The target was a protein from Micromonosporaceae annotated as containing the putative catalytic core domain of a MazG NTP pyrophosphohydrolase. The site was a mostly helical surface where small and hydrophobic residues lay among acidic ones.

Target sequence: MIERMTDRWRREVADQEAAVAAGTLPRDEAYAAKAWPAEFIVGVDAALAAYERDVAELGTAPADKAIWAAVERVVLALNGVDEDFGGHIDTITREELCEYIDDVLTATGVDVEALTARRGRDGSELTDEWRDW

The binder was a 121-residue nanobody with this starting sequence: EVQLVESGGGLVQPGGSLRLSCAASGFTISDSFVAWYRQAPGKGRELVAGIFSFGLIVYADSVKGRFTISRDNAKNTLYLQMNSLRPEDTAVYYCAARGLSSGSGLSPQHWGQGTLVTVSS

Backbone model:
Amino acid sequence: MIERMTDRWRREVADQEAAVAAGTLPRDEAYAAKAWPAEFIVGVDAALAAYERDVAELGTAPADKAIWAAVERVVLALNGVDEDFGGHIDTITREELCEYIDDVLTATGVDVEALTARRGRDGSELTDEWRDW
Amino acid sequence: EVQLVESGGGLVQPGGSLRLSCAASGFTISDSFVAWYRQAPGKGRELVAGIFSFGLIVYADSVKGRFTISRDNAKNTLYLQMNSLRPEDTAVYYCAARGLSSGSGLSPQHWGQGTLVTVSS
Repeated sequence: MIERMTDRWRREVADQEAAVAAGTLPRDEAYAAKAWPAEFIVGVDAALAAYERDVAELGTAPADKAIWAAVERVVLALNGVDEDFGGHIDTITREELCEYIDDVLTATGVDVEALTARRGRDGSELTDEWRDW
Repeated sequence: EVQLVESGGGLVQPGGSLRLSCAASGFTISDSFVAWYRQAPGKGRELVAGIFSFGLIVYADSVKGRFTISRDNAKNTLYLQMNSLRPEDTAVYYCAARGLSSGSGLSPQHWGQGTLVTVSS
């Protein structure tokens, strides 16, 4: 069971807003809402939910082409969300997204190291071909 | 020079339908995230539905299956078809757009003036 990072982002935004309301955190130090605006979170959620569905529908022993198509779709969707927010994905968010994309495949039994090796790449390069962030 | 002008609000009975329109000028509607928000009295503004520039559509859970967002790029206009309206849908509805600024960074949100929807028996 893999928690989406967007659920954690929502909690962190909510915790900081509560701290601001309680007077224990200055508004100008409440960085979470700036890091993850609500509309950005909704867009990332939608892209990741579609990816989870795509991967779940691959079934057992999927062809490499189908796996790569699912990765391409989610990366392109994330590119579009990021573009609408002016290049908002930072290094930490990028690392979380790339890890999540791998984790969804790994959780279904895909050997990501072997998959990427068949294209002459490291597992860390799963998203690189299409990623603009 | 960006302008968003909403229309189509009004009084409707529960179970009824309304179609909201948002005429955009000063930018191309398909180049940005465009969305409908609503604000009920005494509450914060909430996202109702949105379309990202690349066509991804999102809905609030409370309106899924009842509301449909769409855009007409030739008319540069955003729509919200609202069916099966409920009293809790009563709010001022706002059209909003988030344009991409030059360089990197978060673009400002642009808002219309709002159109009132009242759902009352």

Residues are numbered sequentially along each chain, without an antibody numbering scheme. At the start, the nanobody's CDR2 loop lay across two helical stretches of the target, one around V42 and one around V81, with further contacts from CDR1, CDR3 and the framework. Each mutant was made from the parent sequence, meaning the best design up to that point, and compared with it. All structures and outcomes were computed predictions, and nothing was measured in a lab.

## Mutant 1: S53H/L56R

In the binder's CDR2, S53 hydrogen-bonded to target D84 through both backbone and side chain, while L56 rested on target A46. S53H/L56R was predicted to weaken binding greatly, and the complex could not be modelled reliably. Histidine may have disrupted the serine's hydrogen bonds, or arginine may have suited the nonpolar patch poorly.

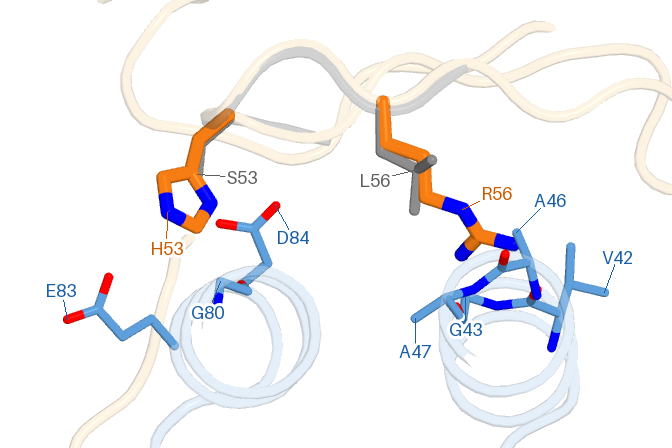
S53H/L56R laid onto the parent's pose, with old side chains in gray, new ones in orange and target residues, including A46 and D84, in blue. In every panel, a dashed line is a polar contact in that particular model; some don't hold up in repeat predictions, and the text doesn't count them.

## Mutant 2: F54L/L56F

This pair swapped two CDR2 side chains: F54, which covered target A77, G80 and V81, and L56, next to target A46. The swap was predicted to weaken binding sharply. No dependable binding geometry emerged, so it was unclear whether losing one ring or adding the other mattered more.

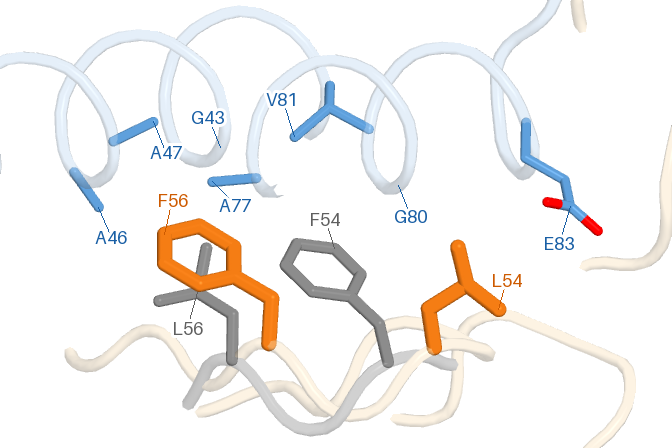
F54L/L56F with target A46, A77, G80 and V81.

## Mutant 3: F33K

F33, in CDR1, lay against target E39 and D84. Replacing it with lysine was predicted to weaken binding by a wide margin, leaving the nanobody's placement uncertain. A positive charge looks attractive beside acidic residues, but the ring probably supplied a broad packing surface that a flexible lysine could not.

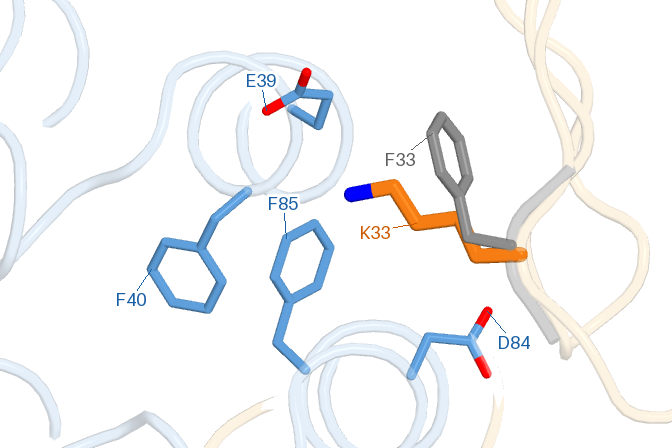
F33K laid onto the parent's pose, near target E39, D84 and F85.

## Mutant 4: F54L/V58A

Both substitutions made CDR2 side chains smaller: F54 over target A77, G80 and V81, and V58 against target V42. Together they were predicted to strengthen binding, and this mutant became the parent sequence.

L54 touched only G80, and A58 still reached V42. Elsewhere, binder F33 gained contact with target F85, binder L47 with target E39, and binder L56 with target A47. Less bulk may have let the nanobody settle more closely, though neither substitution was tested alone. Since F54L was tolerated here, L56F became the likelier problem in mutant 2.

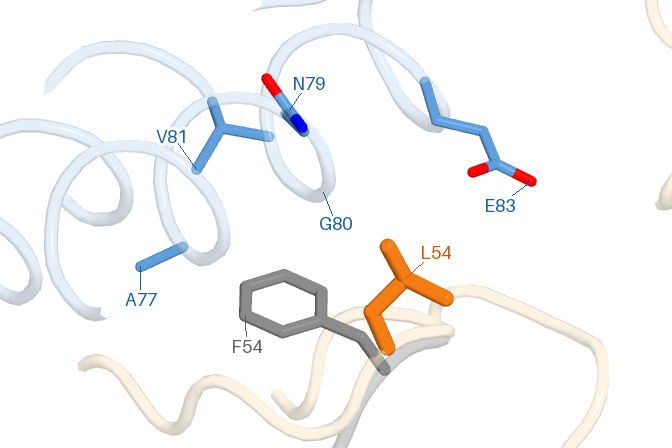
F54L with target A77, G80 and V81.

## Mutant 5: F33K

Lysine was placed at position 33 of the new parent sequence, where the phenylalanine touched target F85 as well as E39 and D84. Again it was predicted to weaken binding severely, and no trustworthy complex resulted. The trimmed CDR2 apparently did not make up for losing the ring.

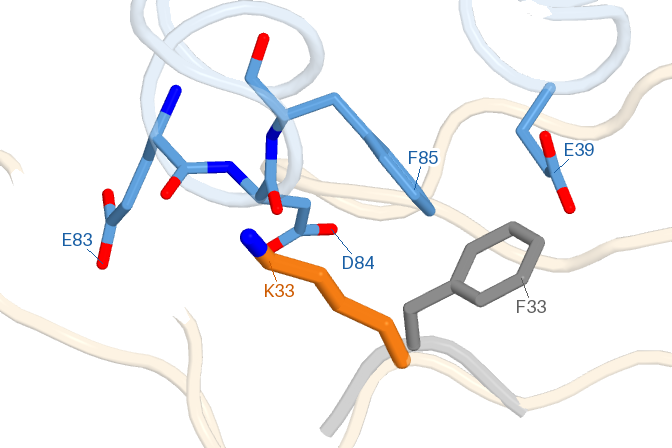
F33K superimposed on the parent's pose, beside target E39, D84 and F85.

## Mutant 6: F52P

The CDR2 residue F52 spanned both parts of the site, touching target G43, V81, D84 and F85. Proline in its place was predicted to weaken binding drastically. The new contacts could not be assigned with confidence, but proline lacks the ring's reach, and its constrained backbone may also have distorted the loop.

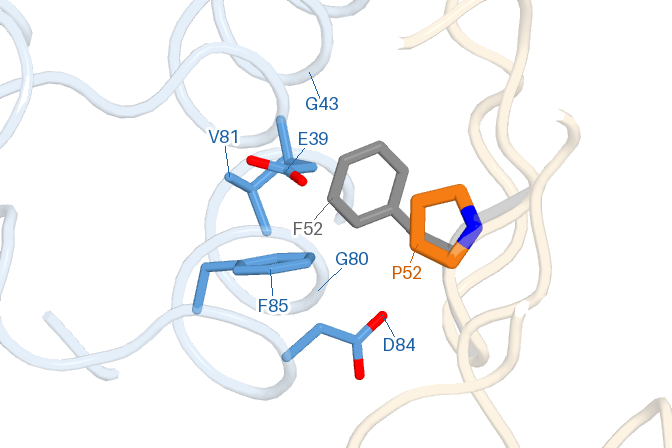
F52P laid onto the parent's pose, among target G43, V81, D84 and F85.

## Mutant 7: R98K

In CDR3, R98 hydrogen-bonded to the backbone of target D84 and leaned on F85. The conservative change to lysine was predicted to strengthen binding and was carried forward. K98 kept both interactions and added packing against D84, perhaps because its smaller charged tip fitted there more easily than arginine's broad one.

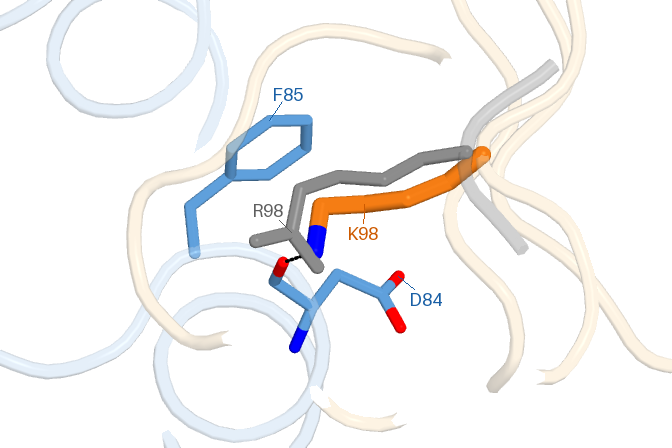
R98K with target D84 and F85.

## Mutant 8: Y59W/L106Y

Y59 in CDR2 only grazed target V42, and L106 in CDR3 had similarly faint contact with target F85. Enlarging both was predicted to weaken binding greatly. W59 remained marginal at V42, whereas Y106 lay against target K34, P37 and H88. Those added contacts did not explain the loss, but they showed that touching more of the target need not improve a prediction.

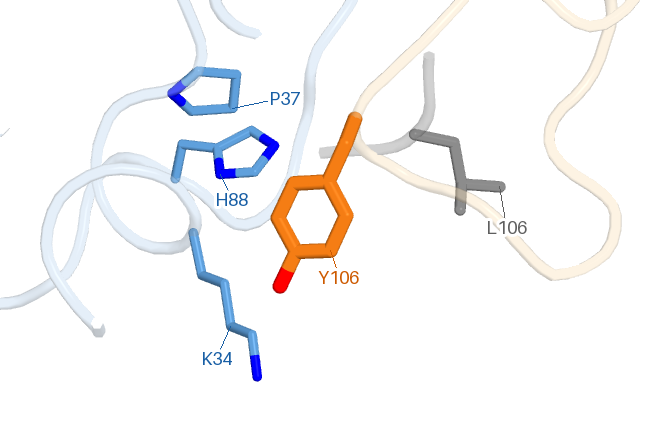
L106Y near target K34, P37 and H88, with the parent binder laid onto the new pose.

## Mutant 9: F52I/A58I

Isoleucine replaced both F52, which contacted target G43, V81, D84 and F85, and A58, which faced target V42. This combination was predicted to weaken binding sharply and gave no reliable docking arrangement. A shorter, branched side chain may have left a gap at 52, while extra bulk at 58 may have crowded V42.

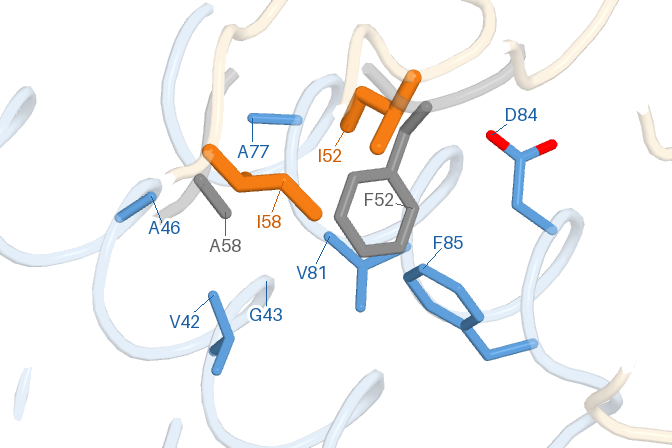
F52I/A58I with target V42, G43, V81, D84 and F85.

## Mutant 10: F33V/L54N

Binder F33 sat against target E39, D84 and F85, and binder L54 against target G80. Changing them to valine and asparagine was predicted to weaken binding by a large amount.

V33 retained D84 and F85 but no longer reached E39, and N54 hydrogen-bonded to the backbone of target A77. The binder's framework residue K64 also came near target R4, another positive charge. Lost packing at 33 would agree with the F33K results, although the polar residue at 54 or the charge repulsion could have contributed.

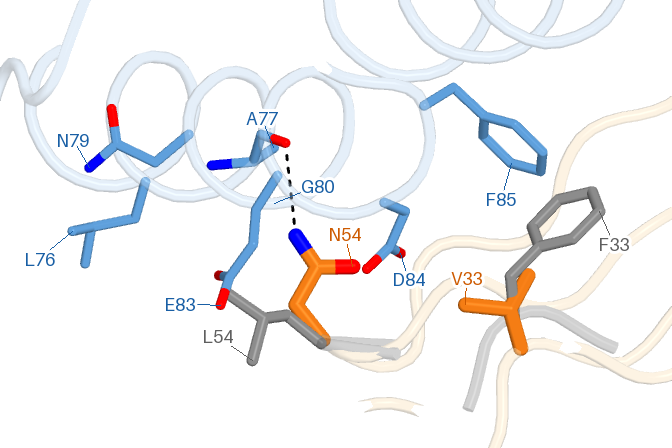
F33V/L54N with target A77, G80, D84 and F85.

## Mutant 11: P108D

P108, in CDR3, made only glancing contact with target E39. Aspartate there was predicted to strengthen binding, so P108D joined the parent sequence. D108 had no persistent contact with the target, which left the gain unexplained. An indirect effect on the shape of CDR3 was one possibility.

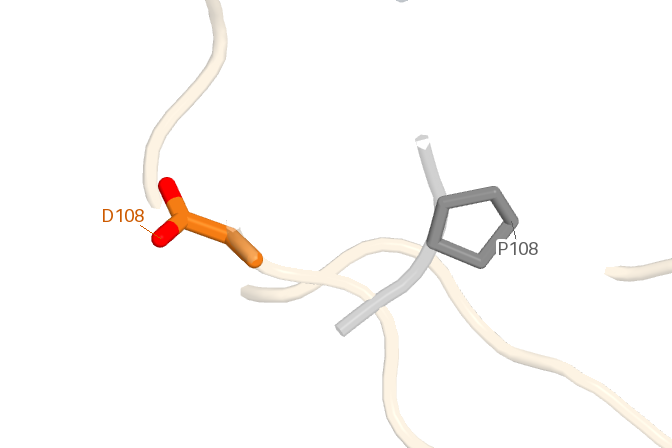
P108D with the parent binder laid onto the new pose and no target residue close enough to draw.

## Mutant 12: L54F/I57L

Here L54, on target G80, reverted to phenylalanine, and I57, which just brushed target A46, became leucine. Predicted binding was essentially unchanged, and the parent sequence was kept.

F54 regained target A77 and V81, and binder L47 picked up target A38. However, binder F33 lost target D84 and binder L56 lost target A47, so gains and losses may have cancelled. This hinted that V58A mattered more than F54L in mutant 4, though I57L clouded the comparison.

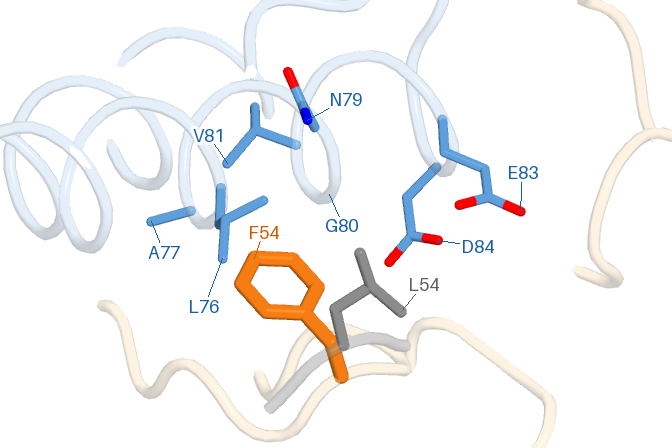
L54F with target A77, G80 and V81.

## Mutant 13: S53M/L56Q

S53 still hydrogen-bonded to target D84, and L56 now covered target G43, A46 and A47. S53M/L56Q was predicted to weaken binding severely, with no convincing placement of the nanobody. Methionine has no hydroxyl to offer D84, and glutamine brings a polar amide to a nonpolar patch. As in mutant 1, either substitution could have been responsible.

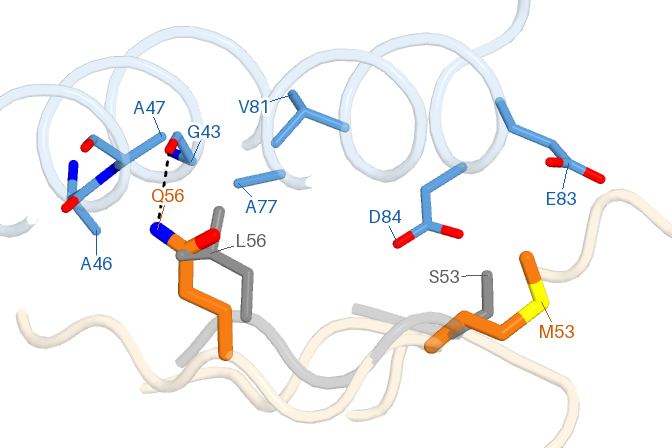
S53M/L56Q with target G43, A46, A47 and D84.

## Mutant 14: F52H

Histidine kept a ring at binder position 52, where phenylalanine met target G43, V81, D84 and F85. It was predicted to weaken binding greatly, and the modelled complex was too uncertain to interpret. A smaller, more polar ring was probably a poor match for V81 and F85.

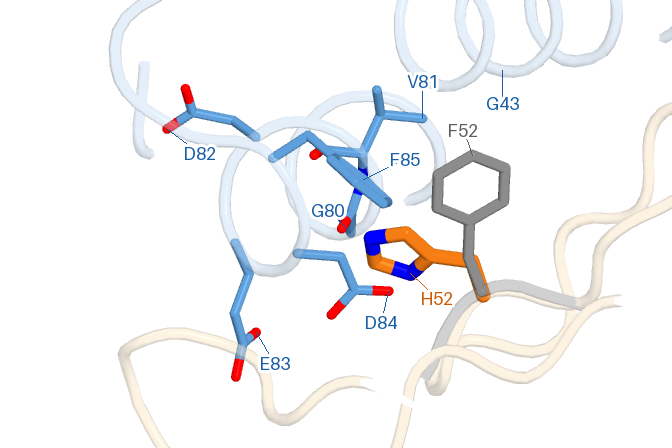
F52H laid onto the parent's pose, with target G43, V81, D84 and F85.

## Mutant 15: Y59A/S104M

Y59 scarcely reached target V42, and S104 in CDR3 had no lasting target contact. Y59A/S104M was predicted to weaken binding, though less than the earlier setbacks.

Neither new side chain engaged the target any further. Binder K98 gained a salt bridge with target E39, while binder K64 lost one with target D45. The substitutions may therefore have acted indirectly, by shifting how the nanobody sat.

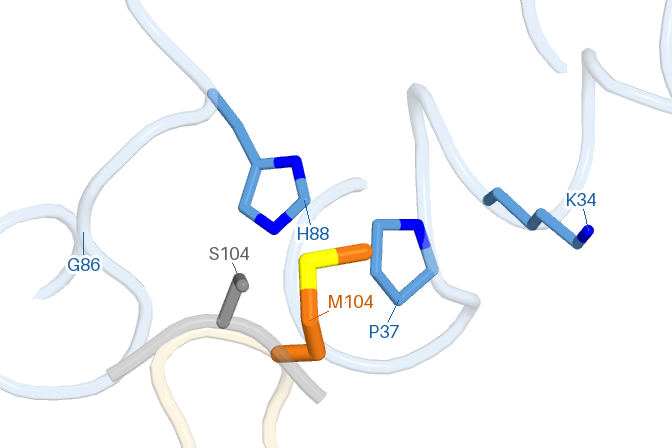
S104M with target K34, P37, G86 and H88.

## Mutant 16: F52L

Leucine offered a hydrophobic replacement for F52 against target G43, V81, D84 and F85. The substitution was predicted to weaken binding sharply.

L52 held on to V81 and F85 but missed G43 and D84. Contacts also disappeared between binder F33 and target E39, binder L56 and target G43, and binder K98 and target F85. Hydrophobicity alone seemed insufficient, and the ring's size and flat shape probably helped seat the surrounding interface.

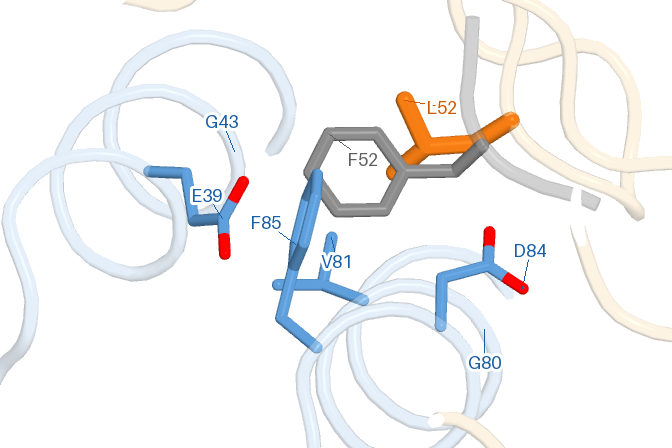
F52L with target E39, G43, V81, D84 and F85.

## Mutant 17: F33K

With R98K and P108D now in the parent sequence, lysine again replaced the F33 ring that touched target E39, D84 and F85. Once more it was predicted to weaken binding drastically, without a well-defined complex. The same result in three backgrounds suggested that packing mattered more here than complementary charge.

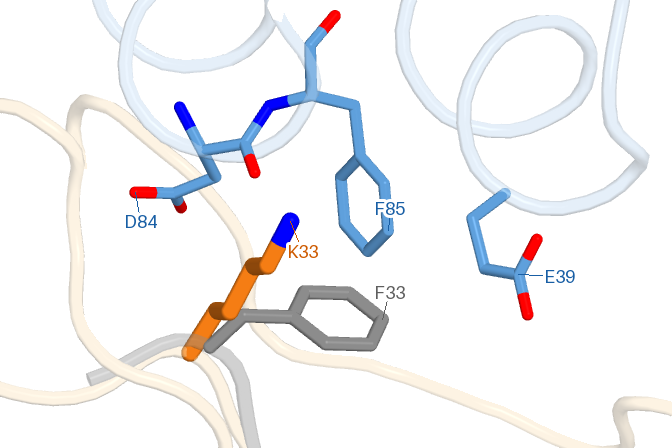
F33K overlaid on the parent's pose, next to target E39, D84 and F85.

## The best design and what the predictions favored

The best design was mutant 11, carrying F54L/V58A/R98K/P108D. Together, these substitutions were predicted to strengthen binding greatly over the start, and the interface was modelled with confidence.

Final sequence: EVQLVESGGGLVQPGGSLRLSCAASGFTISDSFVAWYRQAPGKGRELVAGIFSLGLIAYADSVKGRFTISRDNAKNTLYLQMNSLRPEDTAVYYCAAKGLSSGSGLSDQHWGQGTLVTVSS

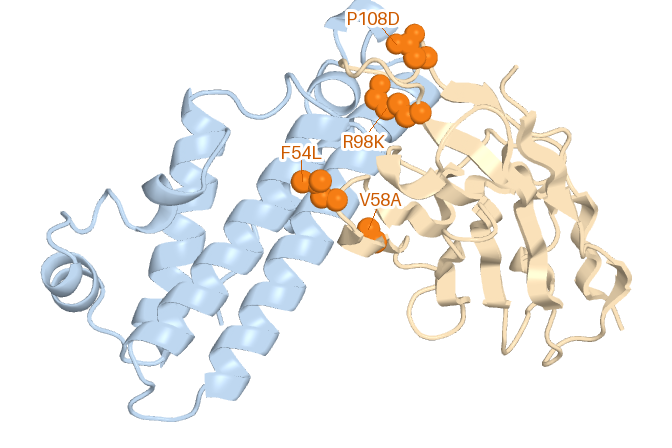
The whole final complex, with the target in pale blue, the binder in pale orange and side chains that differ from the start as orange spheres.

Above all, the predictions favored phenylalanine at binder positions 33 and 52, the first against target E39, D84 and F85, the second spanning G43, V81, D84 and F85. They also favored a small hydrogen-bonding serine at 53 for target D84 and leucine at 56 for target G43, A46 and A47, although these positions were only changed in double mutants.

Around that core, the preferred binder had a small alanine at 58 facing target V42, lysine at 98 beside target F85, and aspartate at 108 without a steady partner on the target. Position 54 appeared to accept either leucine or phenylalanine over target G80. In the framework, Y37 hydrogen-bonded to target E39, L47 lay on target E39 and V42, and K64 paired with target D45, which also had the like-charged binder D61 nearby. None of those framework positions was varied.

The clearest things to avoid, by these predictions, were shrinking the ring at 52 or making it polar, and trading the ring at 33 for a positive charge. Paired changes that enlarged 53 and made 56 polar also fared badly. Despite its acidic residues, this site favored a closely fitted aromatic core, supported by hydrogen bonds to target D84 and E39.